# Substitutions in an antibody Fv against a LysR family transcriptional regulator

The Fv covers a surface of strands and loops, with the edge of a helix, on a LysR family transcriptional regulator from Pseudomonadota.

Target: MESALCLRYRQCEIRACALVEPAAGEGLELGALYLPLAVVCWRDAQGRHEVHLPDPKHHVLRHDTDALRISIALAKRFIDTKLVGTCMPAG

Starting design: VH: QVQLVQSGAEVKKPGASVKVSCKASGYTSRIYFIHWVRQAPGQGLEWVGWILFYPSMIFYAQKFRGRVTMTRDTSISTAYMELSRLRSDDTAVYYCARKDPNPNNRSGALDPWGRGTLVTVSS VL: QAVLTQPPSVSGAPGQRVTISCTGSSSNIGDDNPVHWYQQLPGTAPKLLIYENSKRSSGVPDRFSGSKSGTSASLAITGLQAEDEADYYCQSFDDSLNGHVFGGGTQLTVL

The predicted pose of the binder on its target:
């Protein structure tokens, strides 16, 4: 099961995810491991858009809150560098 | 313990495509990040991209976007890298390598590596 | 052109200490990105030697050590042996390129 947070940032919609995999055998006797993933949604003159942003550094984390923090940062960086001045108010 | 077995050498003409495979054995979890790294004759290492088996996620180096496609078949634990519109300067050994899944080693370190697949592009 | 700069070659006699530098910039090593080191013996695939700047991979003798300072990293080999003759590569992540990067490689010769 994944954890997720939804928030708005600079008139874009962010869904920050912590994707889960159960830990397995090789000295990993603890609980699940978490992977960051961000989804950014926005509107412009061309309509509604959605992009999925994997973590280029492929962090593997023991706590879902750490993965969510990375997911939020990925989304904000994408918005700040690729979408500045592009997003229209959703409503 | 973990081994990456790559497909055999390939000879291609310019403009063709090549698909290299990398079969993983000895894995006990579904988290595998498989990187592709190439090495032209007498040259250094160049990162091509990575793929995660489950959930499926892909990240390509900017230089190869538009020409590279990475896929996987989880039922046989095999990753694939396809490079299209081949040029003579794509001649290289193509390695697959795993990101260490241990959370105490959470960086981008690559271990183990496959033996490499020589792709020769010649007319 | 490699993003991380390494000397093309270094040499040393058996028993001596050699160092191999890996010089980056503020967008990679200097942006708190870890450095990893690989050994490539002639005709073979690279093998992980040092990860996260200074941690030795399993089975790597303690005469191999790594360090990182500022925008640079260093691999040190003490008690040099003939079997250490190989190519050595550093690796990190570059935030400007948004990708993984390697040094150009260093050929170590044992005299």
């Amino acid at each position: 099961m994944e954890s997720a947070l939804c928030l708005r940032y600079r008139q874009c919609e962010i869904r920050a995810c912590a994707l889960v995999e159960p830990a397995a055998g090789e000295g990993l006797e603890l609980g699940a491991l978490y992977l960051p993933l961000a989804v950014v949604c926005w509107r412009d003159a061309q309509g509604r858009h959605e992009v999925h942003l994997p973590d280029p550094k492929h962090h593997v984390l023991r706590h879902d809150t750490d993965a969510l923090r990375i997911s939020i940062a990925l989304a904000k960086r994408f918005i700040d560098t690729k979408l500045v001045g592009t997003c229209m108010p959703a409503g | 313990q973990v081994q990456l077995v790559q497909s055999g050498a390939e000879v291609k003409k310019p403009g063709a495509s090549v698909k290299v495979s990398c079969k993983a054995s000895g894995y006990t979890s579904r988290i595998y990040f498989i990187h592709w790294v190439r090495q032209a004759p007498g040259q250094g290492l160049e990162w091509v991209g990575w793929i995660l088996f489950y959930p499926s996620m892909i990240f390509y180096a900017q230089k190869f976007r538009g020409r590279v496609t990475m896929t996987r078949d989880t039922s046989i634990s095999t990753a694939y890298m396809e490079l299209s519109r081949l040029r003579s300067d794509d001649t290289a050994v193509y390695y697959c390598a795993r990101k260490d899944p241990n959370p105490n080693n959470r960086s981008g370190a690559l271990d183990p590596w496959g033996r490499g697949t020589l792709v020769t592009v010649s007319s | 052109q490699a993003v991380l700069t390494q000397p093309p070659s270094v040499s040393g006699a058996p028993g001596q200490r050699v160092t191999i530098s890996c010089t980056g910039s503020s967008s990679n090593i200097g942006d708190d990105n870890p450095v990893h080191w690989y050994q490539q013996l002639p005709g073979t695939a690279p093998k992980l030697l040092i990860y996260e700047n200074s941690k030795r991979s399993s089975g790597v003798p303690d005469r191999f050590s790594g360090s990182k300072s500022g925008t640079s990293a260093s691999l040190a080999i003490t008690g040099l042996q003939a079997e250490d003759e190989a190519d050595y590569y550093c690796q990190s992540f570059d935030d400007s390129l948004n990708g993984h990067v390697f040094g150009g490689g260093t050929q170590l010769t044992v005299l």

Numbering is sequential along each chain. Binder residues are prefixed VH or VL, and unprefixed residues belong to the target. All structures and effects on binding are computed, not measured.

Initially, both chains surround the target loop containing P56, K57 and H58, while VH also reaches the strand residues L19, E21, L33 and L35.

## Design 1: VH P101M and VL F93D/D95W

Introduced into the starting design, VH P101M and VL F93D/D95W are predicted to loosen binding greatly. No reliable complex emerges. VL F93 originally lies against P56 and K57, and VL D95 forms a salt bridge with K57, whereas VH P101 only grazes L28 and V60. Losing the VL contacts is a plausible cause.

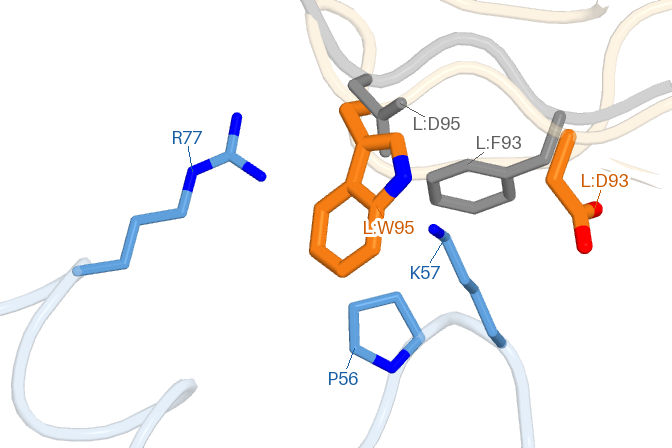
VL F93D/D95W near P56, K57 and R77, overlaid on the earlier pose, with old side chains gray, new ones orange and target residues blue. Throughout, dashed lines are the polar contacts of just the one model drawn; only those that persist from model to model count as bonds in the text.

## Design 2: VH F33Y

In the VH F33Y variant, the predicted interaction is much weaker. The phenylalanine rests against L35 and H58, and with tyrosine the Fv cannot be placed confidently. The site may not accommodate an added hydroxyl.

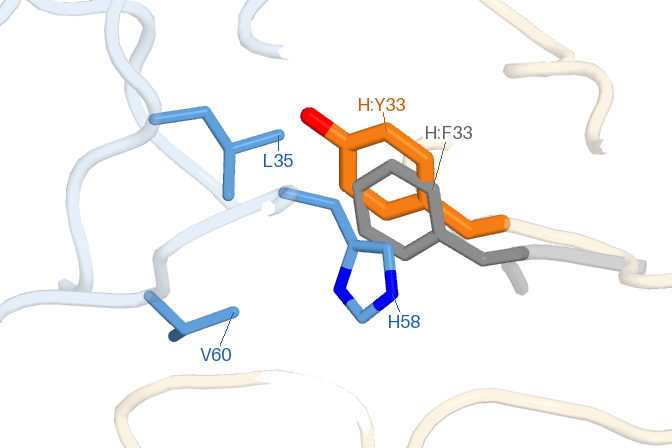
VH F33Y beside L35, H58 and V60.

## Design 3: VH P55Y/M57I and VL N98D

The modeled complex suggests that VH P55Y/M57I with VL N98D tightens binding. VH Y55 keeps the L19 contact and adds a hydrogen bond to the V20 backbone, which a proline side chain cannot make. VH I57 retains P54 and also reaches the hydrophobic L37, while VL D98 stays against P56. Their contributions cannot be separated, and all three are carried forward.

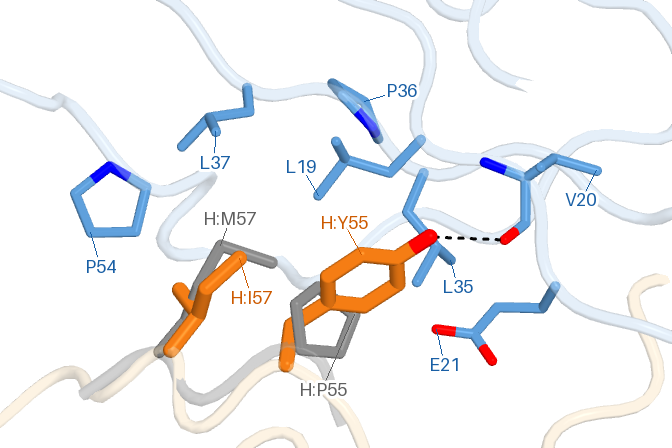
VH P55Y/M57I with L19, V20, E21, L37 and P54.

## Design 4: VH Y32F

For the VH Y32F variant, predicted binding improves over design 3. Neither ring contacts the target consistently. Elsewhere, VH Y55 moves its hydrogen bond from the V20 backbone to E21, and VH P101 settles against L28. Removing the hydroxyl may therefore act indirectly, by adjusting neighboring loops. The substitution is kept, making this the best design so far.

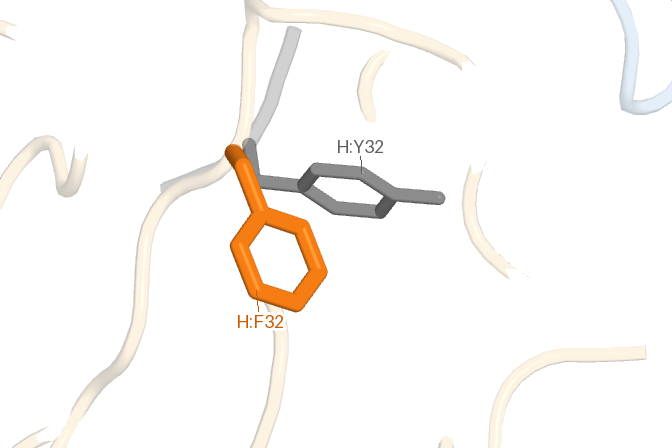
VH Y32F, with no target residue close enough to show.

## Design 5: VH F33Y/N102G and VL D31A

Built into the best design so far, VH F33Y/N102G and VL D31A sharply loosen predicted binding. The model finds no dependable pose. Beforehand, VH F33 contacts H58 and VH N102 contacts L28, while VL D31 has no stable target partner. Given design 2, the tyrosine alone could explain the loss.

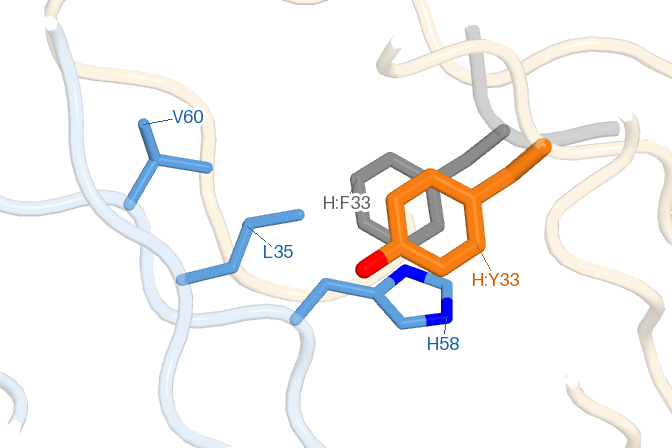
VH F33Y near L35, H58 and V60.

## Design 6: VH Y27N/S107D and VL F93L

With VH Y27N/S107D and VL F93L, the computed interaction is greatly weakened, and the bound position is uncertain. VH Y27 only brushes E26, as VH S107 does K57 and H58. The ring of VL F93 sits more firmly on P56 and K57, so its removal is a likely but unproven cause.

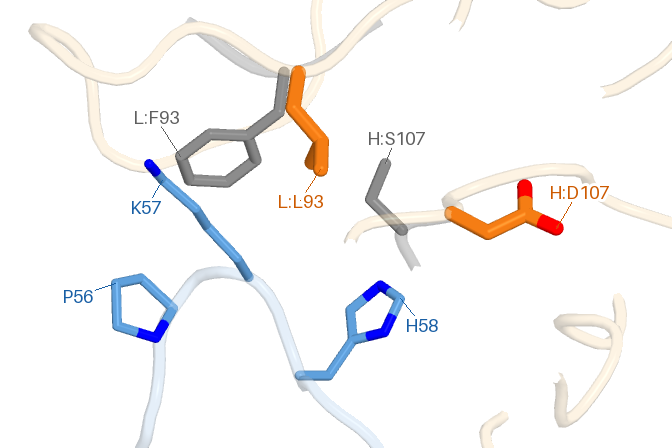
VL F93L and VH S107D around P56, K57 and H58.

## Design 7: VH W50Y and VL N33Q/F93W

Modeling suggests that VH W50Y with VL N33Q/F93W loosens binding severely, leaving no trustworthy complex. These conservative substitutions all affect one target loop. VH W50 covers P56 and H58 and hydrogen bonds to the P56 backbone, VL N33 hydrogen bonds to K57, and VL F93 touches P56 and K57. Similar chemistry may not compensate for altered shape here.

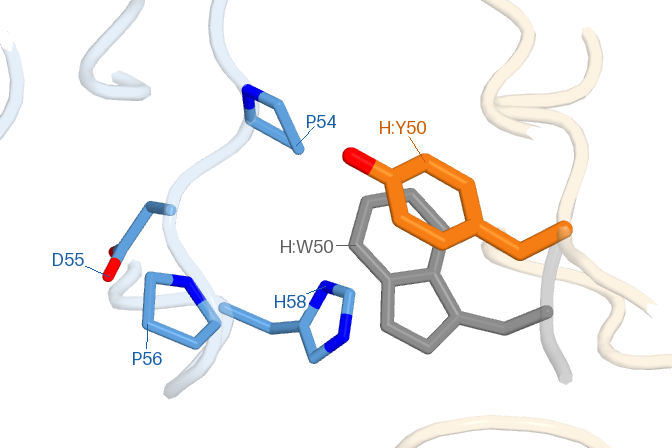
VH W50Y beside P54, D55, P56 and H58.

## Design 8: VH S29G/F59L/P103I

For VH S29G/F59L/P103I, binding is expected to deteriorate greatly. VH L59 still meets P56, but VH I103 loses the proline's contacts with L33, V60 and R62, and VH G29 gives up glancing contacts with A24, E26 and L28. E21 also loses its salt bridge to VH R30 and its hydrogen bond to VH Y55. A new bond from the VH I31 backbone to E21 apparently does not compensate.

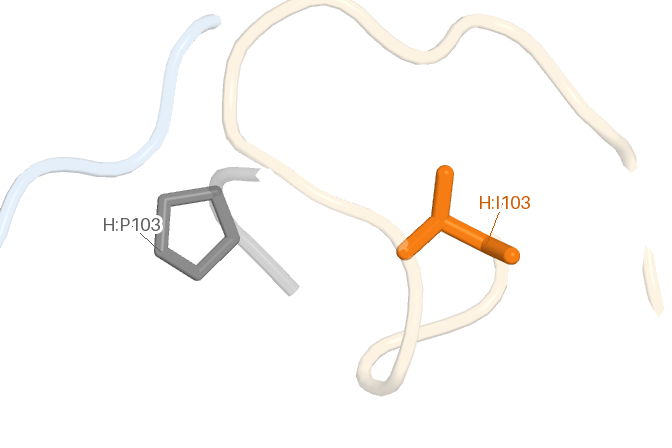
VH P103I, with the earlier binder overlaid on the new pose and no target residues drawn.

## Design 9: VH T28V/K99A and VL D98G

Added to the best design so far, VH T28V/K99A and VL D98G are predicted to loosen binding greatly. VH A99 scarcely reaches H58, against which the lysine rests. VL G98 loses the aspartate's salt bridge with R77 and most of its P56 contact, and VH V28 loses light contacts around G25. Shortening two side chains around the same loop probably contributes.

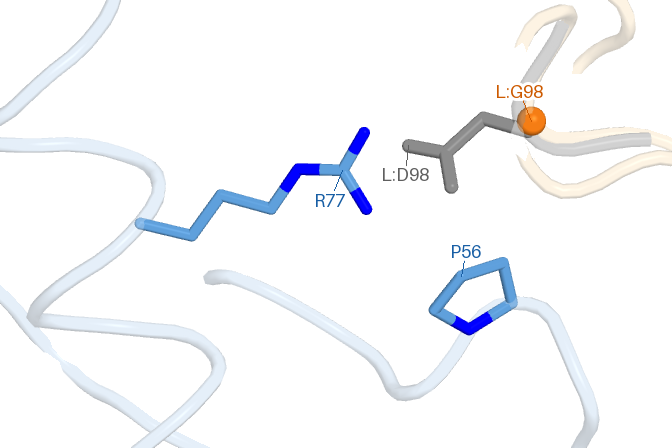
VL D98G with P56 and R77.

## Design 10: VH F33Y

When VH F33Y is made alone in design 4, the modeled interaction is much weaker. The tyrosine still lies against H58, and the VH Y55 hydrogen bond returns from E21 to the V20 backbone. These small changes do not explain so large a loss.

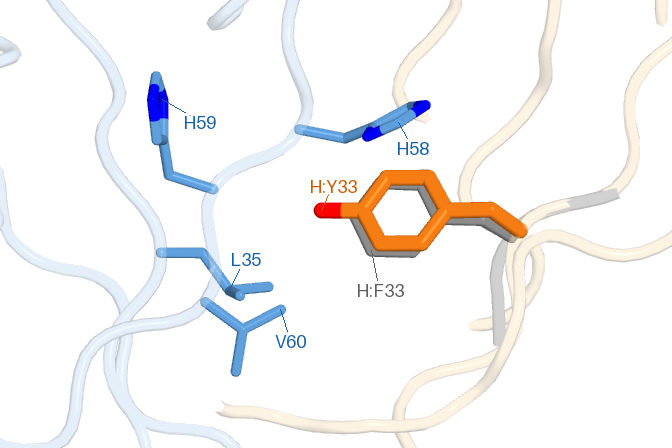
VH F33Y among L35, H58, H59 and V60.

## Design 11: VH L52V/G108S and VL D98N

The modeled complex indicates that VH L52V/G108S with VL D98N loosens binding. The two VH positions remain marginal contacts of L35 and H58, respectively. Neutral VL N98 keeps P56 but loses the R77 salt bridge. VH R30 and VH Y55 also lose their bonds to E21, so lost polar interactions may outweigh new packing by VH F33 and VH Y54.

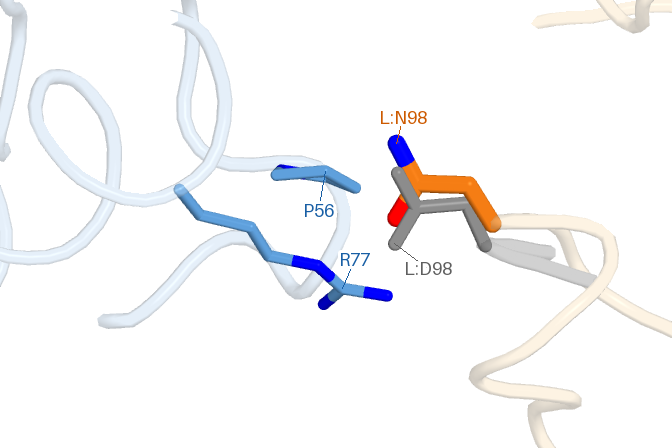
VL D98N with P56 and R77.

## Design 12: VH G108L

For the VH G108L variant, predicted binding deteriorates. Glycine only skims H58, whereas leucine reaches K57. However, VL H100 loses both its H58 contact and its hydrogen bond to the P56 backbone, and VH P101 leaves L28. The added bulk seems to disturb more than it supplies.

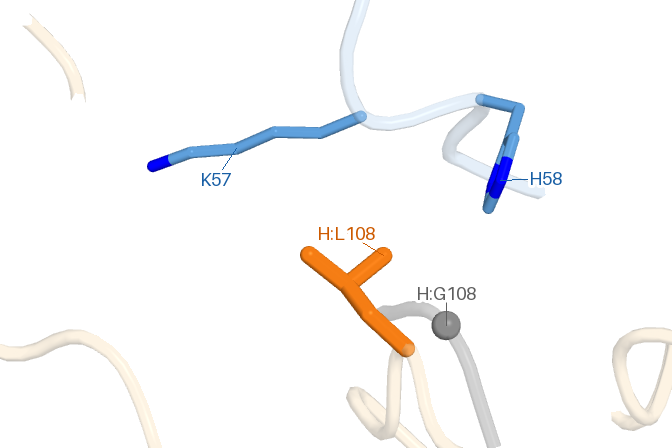
VH G108L beside K57 and H58.

## Design 13: VH K99G

Placed in the best design so far, VH K99G greatly loosens computed binding. H58 loses its packing against both the lysine and VH H35, while the VL H100 bond to P56 and the VH P101 contact with L28 disappear. The lysine probably forms one wall of the H58 site, and glycine may also make the binder loop more flexible.

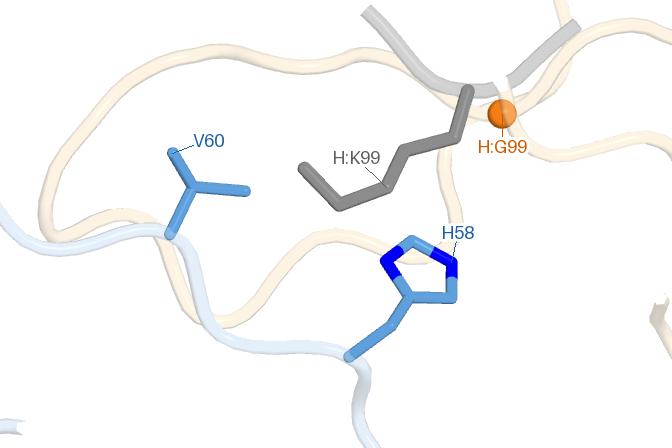
VH K99G near H58 and V60.

## Design 14: VH K99I

In the VH K99I variant, the predicted interaction is weakened, though less than with glycine. Isoleucine maintains the H58 contact, but VL H100 loses its hold on P56 and H58, and VH P101 again leaves L28. A branched side chain appears to replace the long, flexible lysine only partly.

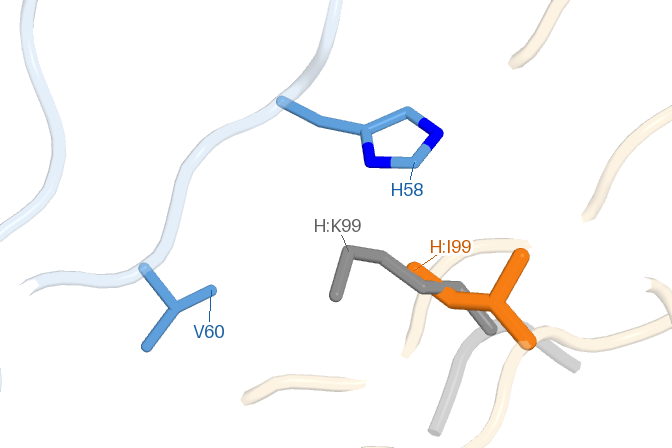
VH K99I near H58 and V60.

## Design 15: VH P101I and VL N33D/F93Q

The model suggests that VH P101I with VL N33D/F93Q loosens binding severely. No convincing pose remains. The replaced residues supply packing on L28, a hydrogen bond to K57 and an aromatic surface for P56 and K57, respectively. Any attraction between VL D33 and K57 seems insufficient, although no single cause can be assigned.

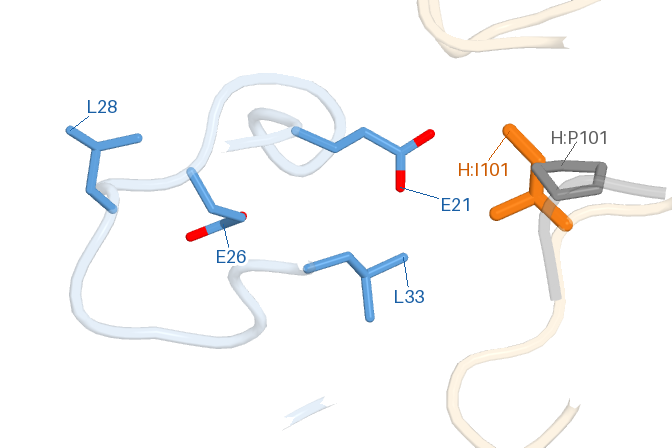
VH P101I with E21, E26, L28 and L33.

## Design 16: VH F33L

For VH F33L, binding is expected to deteriorate. Leucine still touches H58, but the Fv shifts. VH H35 loses its hydrogen bond and packing with H58, and VH Y55 its bond to E21, while new contacts form with P22, A23 and H58. The flat phenyl ring may help set the orientation of the Fv.

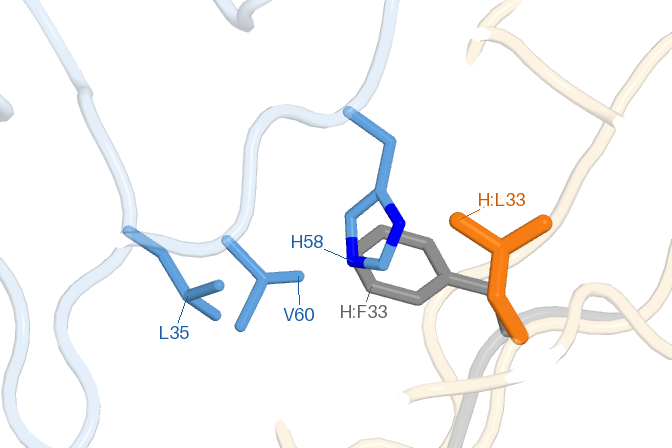
VH F33L beside L35, H58 and V60.

## The final design and what the target favors

Design 4 is the best overall, carrying VH Y32F/P55Y/M57I and VL N98D. It is predicted to bind far better than the starting design, with moderate confidence in the modeled interface.

Final design: VH: QVQLVQSGAEVKKPGASVKVSCKASGYTSRIFFIHWVRQAPGQGLEWVGWILFYYSIIFYAQKFRGRVTMTRDTSISTAYMELSRLRSDDTAVYYCARKDPNPNNRSGALDPWGRGTLVTVSS VL: QAVLTQPPSVSGAPGQRVTISCTGSSSNIGDDNPVHWYQQLPGTAPKLLIYENSKRSSGVPDRFSGSKSGTSASLAITGLQAEDEADYYCQSFDDSLDGHVFGGGTQLTVL

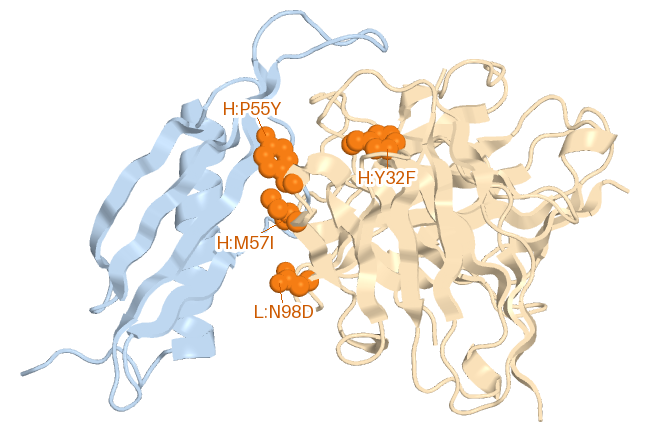
The final complex, with the target pale blue, the binder pale orange and the substituted side chains as orange spheres.

The predictions favor a closely fitted, largely aromatic cradle for P56, K57 and H58, built from VH F33, VH H35, VH W50, VH F59, VL F93 and VL H100 together with the long side chain of VH K99. Around it, they favor complementary charges: VL D95 for K57, VL D98 for R77, VH R30 for E21 and VH R98 for E26. VL N33 and VH Y55 add hydrogen bonds to K57 and E21, respectively. Nonpolar VH I31, VH I57, VH P101 and VH P103 together cover L28, L33, P54 and V60, and phenylalanine is preferred to tyrosine at VH 32 despite lacking a steady contact.

The predictions disfavor tyrosine or leucine at VH 33, short or branched residues at VH 99, and leucine's bulk at VH 108. Every design replacing VL F93 also fares poorly, although each carries other substitutions. In these models, a new contact does not pay when it disrupts the existing fit around P56 and H58.